Student: The target is a DUF7344 domain-containing protein from Haloferax.

Target sequence: MVAAAPPRLDEAFDALGNVHRRRLLMGLRRRRRARLDAATRDAAGGGGRDRDRLKVELFHVHLPKLADAGFVEWNRRRGSVACGPRFDEIEPLLRFLDEDAGELSAGGCD

Starting nanobody sequence: EVQLVESGGGVVQPGGSLRLSCVASRIIVSSSSMAWYRQTPGNQRDWLATILSNGNLIYADSVKGRFTVSRDNAKNTVYLQMNSLRPEDTALYYCRDNKRNYWGQGTLVTVSS

A model of the two together, with the target as the first chain:
């Protein structure tokens, strides 16, 4: 079995530098694929009231950016998104961020 | 066979205004989500604004307050009204329906003194 190559740090930070992209990618870690409406729900984190704006931004800005980087496969016509060929490069960072979220909230004193 | 034809570009001084048109064939703009993009040489196309099929208008932050999208269903046309134009707005402007992978020839806007 071939281990996934580690992500290039700058490219990974660029992808993860937006809360909606982080939430979308974490959702894909679980789902592997999603329709745009489900990806929008993941990106919103359960509380956004401006879902139309977020959906339009995902469609025109965030999903094309992630697809150009190879982290997702974005099918504009079907409105579907899946893990891309380079998703394994960013998945360890997503796992790390997910596992440590509570510790970061505690302020790191422990 | 879907065709989108942009027009209305030209040369304008900074602070000026232009209105772009996008005439569609083989689709109905009132039942489609339509978007405007622009492109400068050597760069990817940037999304500017979307009019959703339900009429909701969403703008990129870079143009909010200066650009307005509208449509005329009888003419099957989408418009982009551009006000307070700046030299950085110089670009080739495209309209696009969200489901089709069509790019027309675009219409050139040049903002220069």

Every structure and effect discussed here comes from computational prediction, not from measurement.

Numbering sequentially along each chain, the binder's Ala35 in CDR1 and Asp97 in CDR3 only graze target His60 and Arg76, respectively. Would changing alanine 35 to lysine and aspartate 97 to isoleucine hurt binding?

Tutor: Yes, it's predicted to hurt badly, and the binder no longer has a reliable placement on the target. Lysine may be too long for the space by target His60, but either substitution could be responsible. The starting design remains the running best.

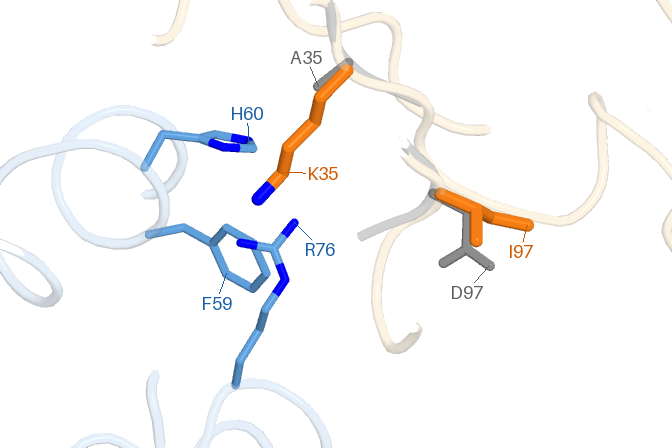
Alanine 35 to lysine and aspartate 97 to isoleucine are overlaid on the earlier pose, with old side chains gray, new ones orange, and target Phe59, His60 and Arg76 blue. These views use one predicted model apiece and draw its polar contacts as dashes; the text goes by what most predictions agree on, which may be fewer bonds.

Student: In CDR3, Asn98 rests against target Phe59 and has a backbone hydrogen bond with target Arg76. Is asparagine 98 to glutamine favourable or unfavourable?

Tutor: Strongly unfavourable in this design, by the prediction. No convincing complex forms, so contacts can't explain why one extra methylene costs so much.

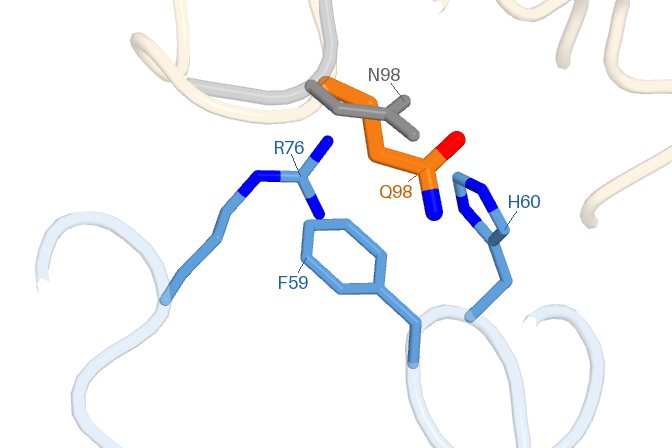
Asparagine 98 to glutamine is overlaid on the earlier pose beside target Phe59, His60 and Arg76.

Student: Tyr59 in CDR2 makes a backbone hydrogen bond to target Arg53. Judge tyrosine 59 to histidine: does binding drop?

Tutor: No, predicted binding holds steady. Histidine keeps the bond, probably because it doesn't depend on this side chain. The running best keeps tyrosine.

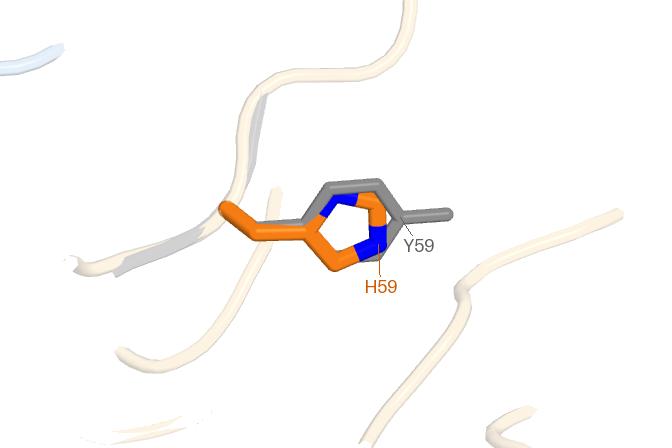
Tyrosine 59 to histidine is shown on the binder, with no target residue near enough to draw.

Student: Asn56 in CDR2 hydrogen-bonds to target Asp52. Briefly: asparagine 56 to lysine and binding?

Tutor: It's predicted to improve it. Lysine lies against target Asp52 and forms a salt bridge with it, so a positive charge seems to suit that carboxylate better than a neutral amide does. This mutant becomes the running best.

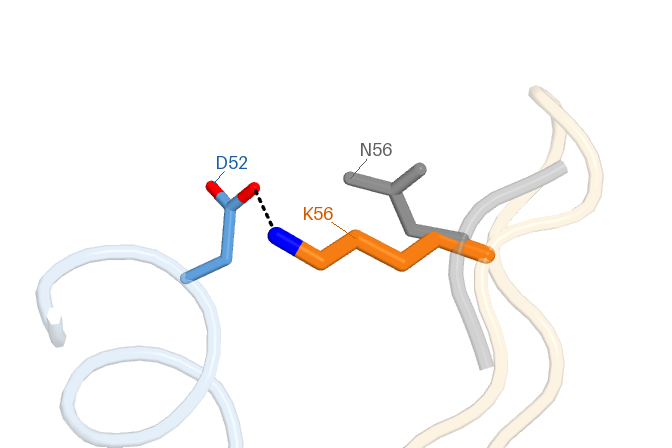
Asparagine 56 to lysine is shown beside target Asp52.

Student: Binder Lys56 now has that salt bridge, and Asn98 touches target Phe59. Does reverting lysine 56 to asparagine, together with asparagine 98 to valine, tend to improve or spoil binding?

Tutor: It's expected to spoil it severely. Valine touches target Phe59 and His60, but the restored Asn56 finds no consistent partner. Losing the salt bridge probably contributes, though valine's share can't be separated.

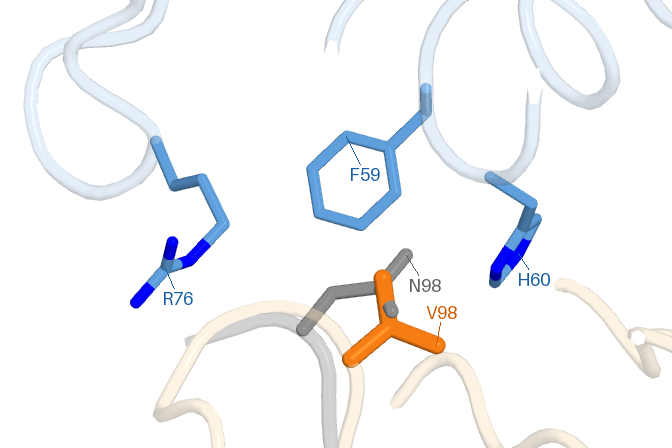
Asparagine 98 to valine appears with target Phe59, His60 and Arg76.

Student: Arg96 in CDR3 lies against target Arg76, positive beside positive. Would arginine 96 to phenylalanine hurt how the binder sticks?

Tutor: No, the prediction shows no real effect. The ring settles against target His60, and binder Arg100 also ceases to sit near target Arg77. Relief from repulsion may be offset by the lost packing on target Arg76. The running best is unchanged.

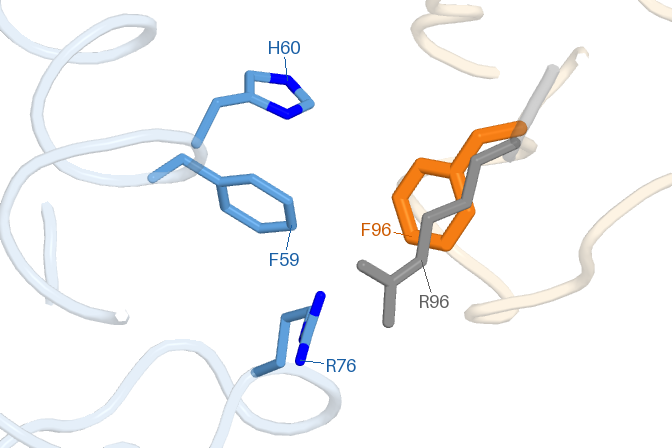
Arginine 96 to phenylalanine appears with target Phe59, His60 and Arg76.

Student: Thr50 in CDR2 contacts target Val56 and hydrogen-bonds to target His60. State whether threonine 50 to arginine is favourable or unfavourable.

Tutor: Very unfavourable, as modelled, with no dependable binding arrangement. A long, charged side chain probably can't fit where small threonine meets the target helix.

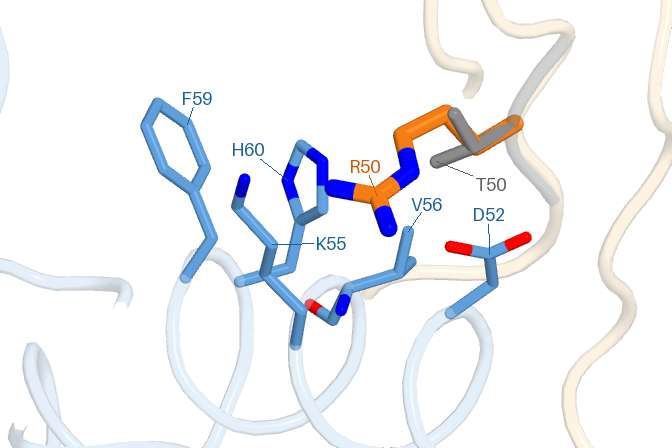
Threonine 50 to arginine is overlaid on the earlier pose near target Val56, Phe59 and His60.

Student: Asn101 in CDR3 just brushes target Arg76. Does binding drop with asparagine 101 to tyrosine?

Tutor: No, it's computed to stay about level. Tyrosine leans on target Arg76, binder Asn98 gains a hydrogen bond to target His60, and binder Arg100 is no longer near target Arg77. These contacts don't explain the lack of gain, and the substitution isn't kept.

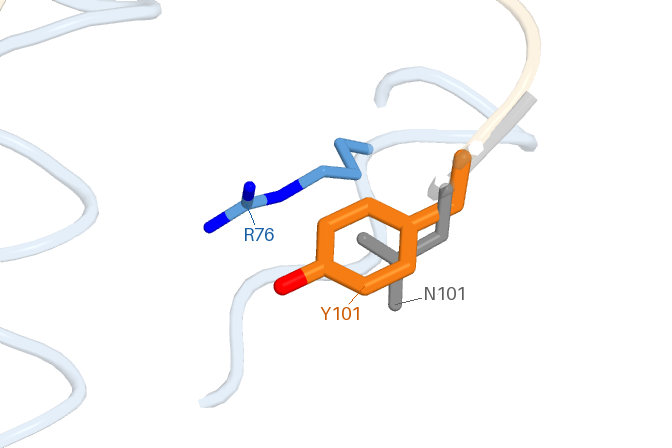
Asparagine 101 to tyrosine is shown beside target Arg76.

Student: Back to binder Asn98, against target Phe59. In brief, what does asparagine 98 to leucine do?

Tutor: It impairs predicted binding. Leucine reaches both Phe59 and His60 on the target, so touching more isn't enough. Perhaps a hydrophobic group is a poor neighbour for the histidine's polar ring nitrogens.

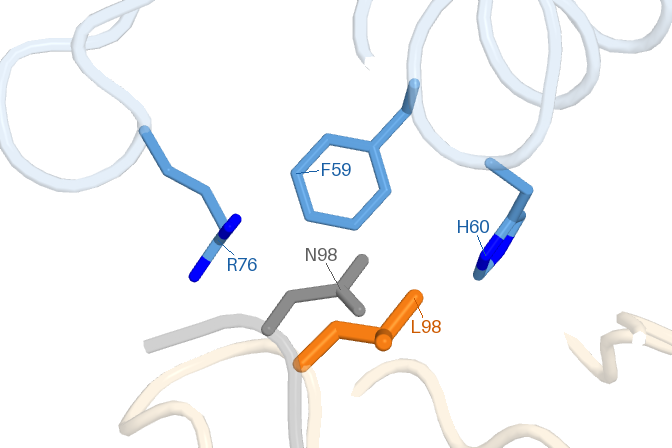
Asparagine 98 to leucine appears with target Phe59, His60 and Arg76.

Student: Does threonine 50 to tryptophan improve or spoil binding, given that threonine meets target Val56 and His60?

Tutor: It's predicted to spoil it badly, leaving no trustworthy pose. Tryptophan is uncharged yet fares like arginine, which suggests that bulk, or the loss of threonine's hydroxyl, is the trouble.

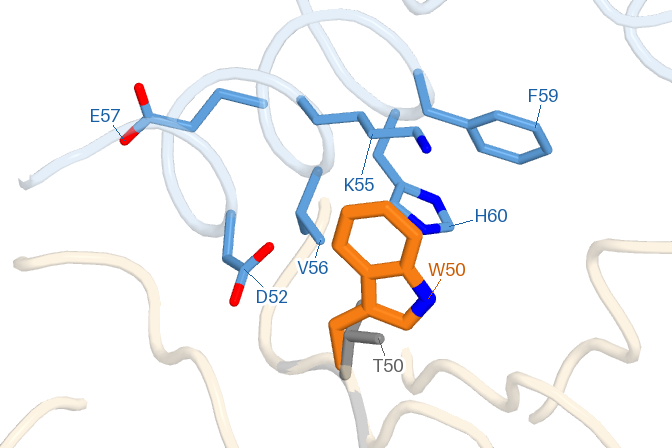
Threonine 50 to tryptophan is overlaid on the earlier pose near target Val56, Glu57, Phe59 and His60.

Student: Would asparagine 98 to phenylalanine hurt, at the binder's contact with target Phe59?

Tutor: Yes, it's predicted to hurt. Like leucine, the ring touches target Phe59 and His60, again suggesting that a large nonpolar side chain suits this spot poorly.

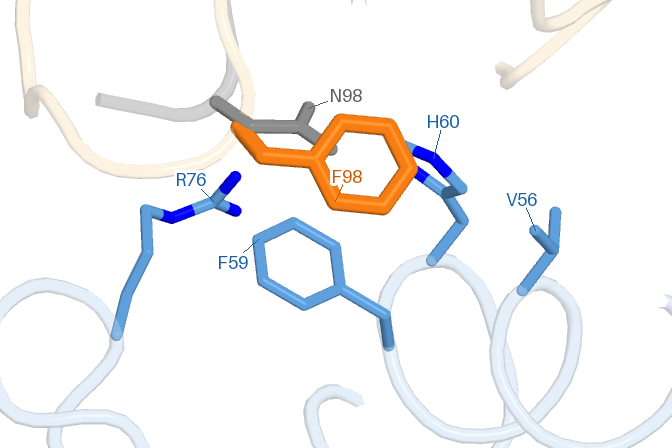
Asparagine 98 to phenylalanine appears with target Val56, Phe59, His60 and Arg76.

Student: Asparagine 98 to glycine removes the side chain that meets target Phe59. Favourable or unfavourable?

Tutor: Neither; it looks neutral in the prediction. Glycine only skims target Phe59 and Arg76, so asparagine's packing apparently adds little, and an unsuitable side chain may cost more than none. Asn98 stays in the running best.

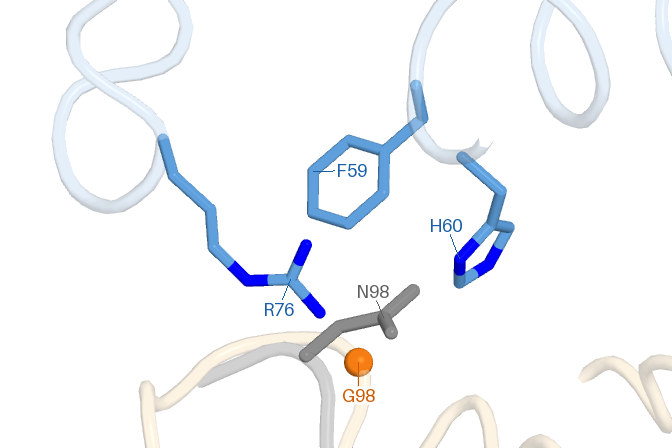
Asparagine 98 to glycine appears with target Phe59, His60 and Arg76.

Student: In the running best, Leu52 of CDR2 lightly touches target Val56. Judge leucine 52 to tyrosine: does binding drop?

Tutor: Yes, predicted binding drops steeply, and the binder's placement becomes uncertain. Leucine's slight contact doesn't explain that, though the larger, rigid ring may lack room.

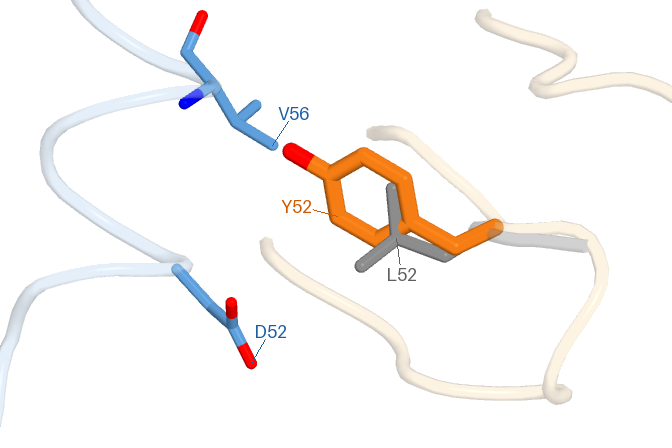
Leucine 52 to tyrosine is overlaid on the earlier pose beside target Asp52 and Val56.

Student: Ile58 in CDR2 nestles against target Asp52, Arg53 and Val56. Briefly: isoleucine 58 to glutamate?

Tutor: It greatly impairs modelled binding, and no clear complex emerges. Although target Arg53 is positive, glutamate probably sacrifices hydrophobic packing on target Val56 and brings negative charge near target Asp52.

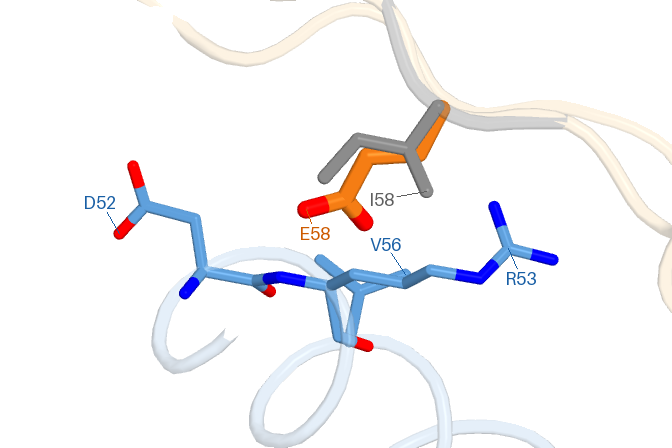
Isoleucine 58 to glutamate is overlaid on the earlier pose beside target Asp52, Arg53 and Val56.

Student: Binder Tyr59 has its backbone bond to target Arg53, and Arg100 in CDR3 sits near the likewise positive target Arg77. Do tyrosine 59 to tryptophan and arginine 100 to phenylalanine together improve or spoil binding?

Tutor: They're expected to spoil it. The backbone bond survives, Phe100 hardly reaches target Arg77, and binder Asn98 gains a hydrogen bond to target His60. None of that accounts for the loss, and neither substitution can be singled out.

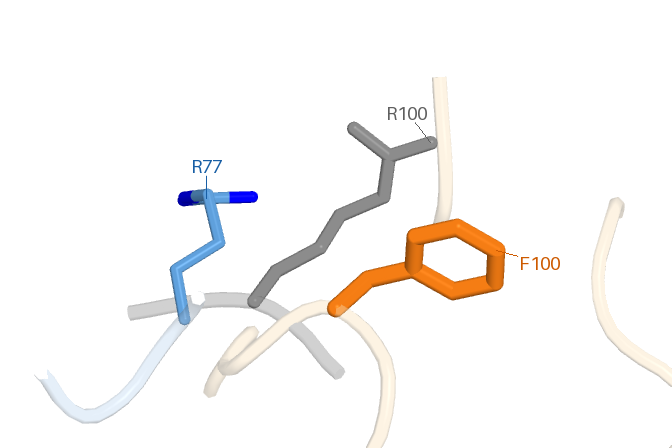
Arginine 100 to phenylalanine is shown beside target Arg77.

Student: Binder Arg96 presses on target Arg76, which binder Asn101 only grazes. Would arginine 96 to phenylalanine plus asparagine 101 to leucine hurt?

Tutor: No, it's actually predicted to help. Phe96 meets target His60, and Leu101 lies along target Arg76 and Arg77. Binder Asn98 hydrogen-bonds to target His60, and both close pairings of arginines disappear.

Leucine may supply the packing that Arg96 gave, without its repulsion. Phe96 alone is neutral and Leu101 isn't tried alone, so the gain could come from leucine or from the pair. Both join Lys56 in the running best.

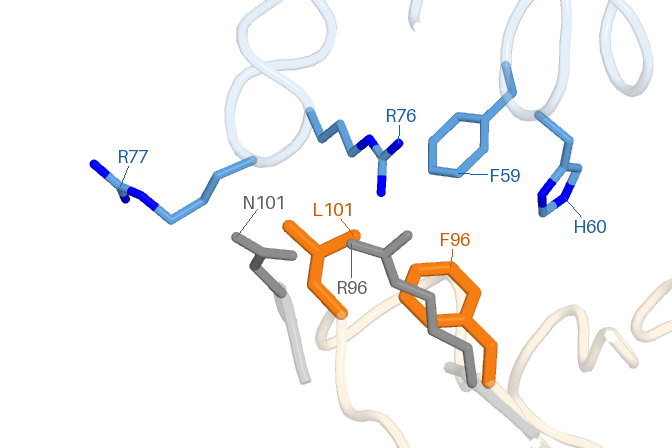
Arginine 96 to phenylalanine and asparagine 101 to leucine appear with target Phe59, His60, Arg76 and Arg77.

Student: Binder Ala35 still makes only glancing contact with target His60. Is alanine 35 to tyrosine favourable or unfavourable?

Tutor: Highly unfavourable, by the prediction, with no settled pose. Both mutants that enlarge this residue fare badly, so alanine may occupy a space with little room to spare.

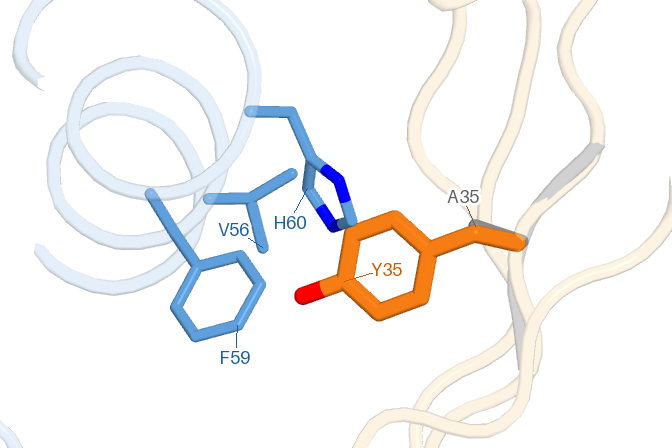
Alanine 35 to tyrosine is overlaid on the earlier pose beside target Val56, Phe59 and His60.

Student: Binder Thr50 touches target Val56 and His60, and binder Ile58 touches target Asp52, Arg53 and Val56. Does binding drop with threonine 50 to phenylalanine and isoleucine 58 to valine?

Tutor: Yes, computed binding falls sharply, and the binder can't be placed with confidence. The other bulky replacements for Thr50 make phenylalanine the likelier cause, but shortening Ile58 may also cost packing.

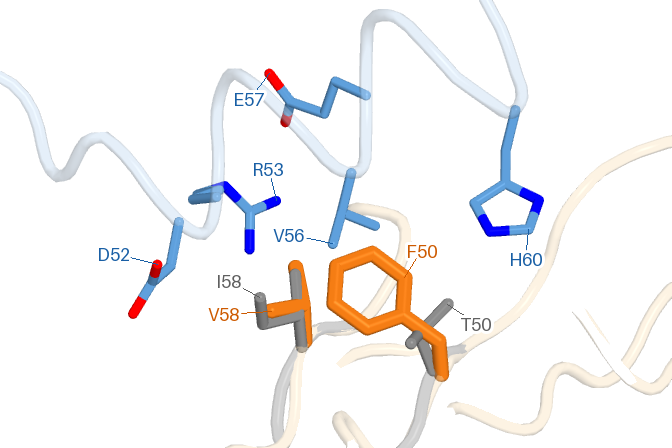
Threonine 50 to phenylalanine and isoleucine 58 to valine are overlaid on the earlier pose near target Asp52, Arg53, Val56 and His60.

Student: Binder Asn98 now rests on target Phe59 and hydrogen-bonds to target His60. Briefly: asparagine 98 to glutamine in this background?

Tutor: It improves predicted binding and becomes the running best. Glutamine keeps both contacts, perhaps with better geometry from its longer reach. The same substitution is strongly unfavourable in the starting design, so its effect depends on context. Nearby Phe96 and Leu101 may reposition CDR3 to accommodate it, although the binder has also gained Lys56.

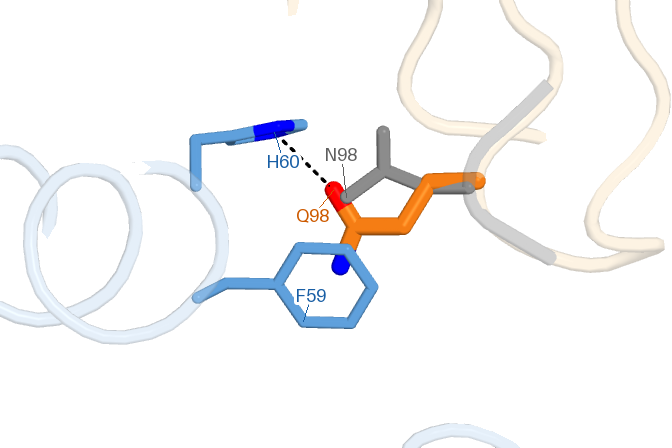
Asparagine 98 to glutamine is shown beside target Phe59 and His60.

Student: Which design is best overall?

Tutor: The one combining asparagine 56 to lysine, arginine 96 to phenylalanine, asparagine 98 to glutamine and asparagine 101 to leucine. It's predicted to bind far better than the start, with a confidently modelled interface.

Final sequence: EVQLVESGGGVVQPGGSLRLSCVASRIIVSSSSMAWYRQTPGNQRDWLATILSNGKLIYADSVKGRFTVSRDNAKNTVYLQMNSLRPEDTALYYCFDQKRLYWGQGTLVTVSS

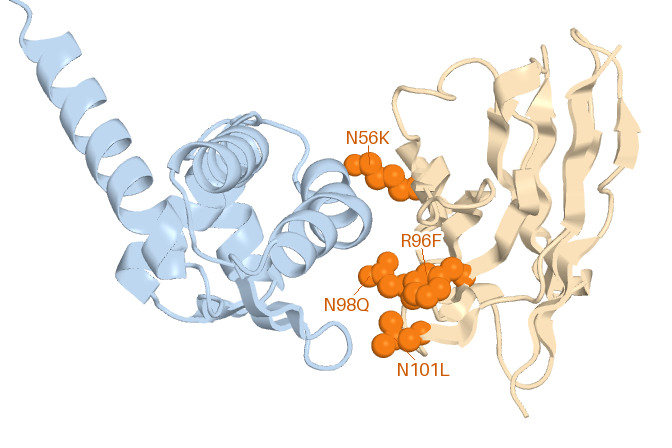
The whole final complex shows the target in pale blue and the binder in pale orange, with side chains that differ from the start as orange spheres.

Student: What does this target want from a binder?

Tutor: The predictions favour a close fit along its helix from Asp52 to Val61. In the binder's framework, Trp47 covers target Val56, Glu57, His60 and Val61, Tyr37 hydrogen-bonds to target His60, and Asp61 forms a salt bridge with target Arg53. Further along, Gln44 hydrogen-bonds to target Asp68. None of these is varied, so their value is inferred from contacts alone.

In CDR2, they favour small Thr50, aliphatic Leu52 and Ile58, and positive Lys56, which pairs with target Asp50 and Asp52 in the final design. Binder position 59 bonds through the backbone and tolerates histidine.

In CDR3, they favour a combination: aromatic Phe96 against target Phe59 and His60, uncharged Leu101 along target Arg76 and Arg77, and, with those in place, polar Gln98 bonding to target His60.

They argue against bulkier residues at binder positions 35, 50 and 52, negative charge at 58, and large hydrophobic side chains at 98.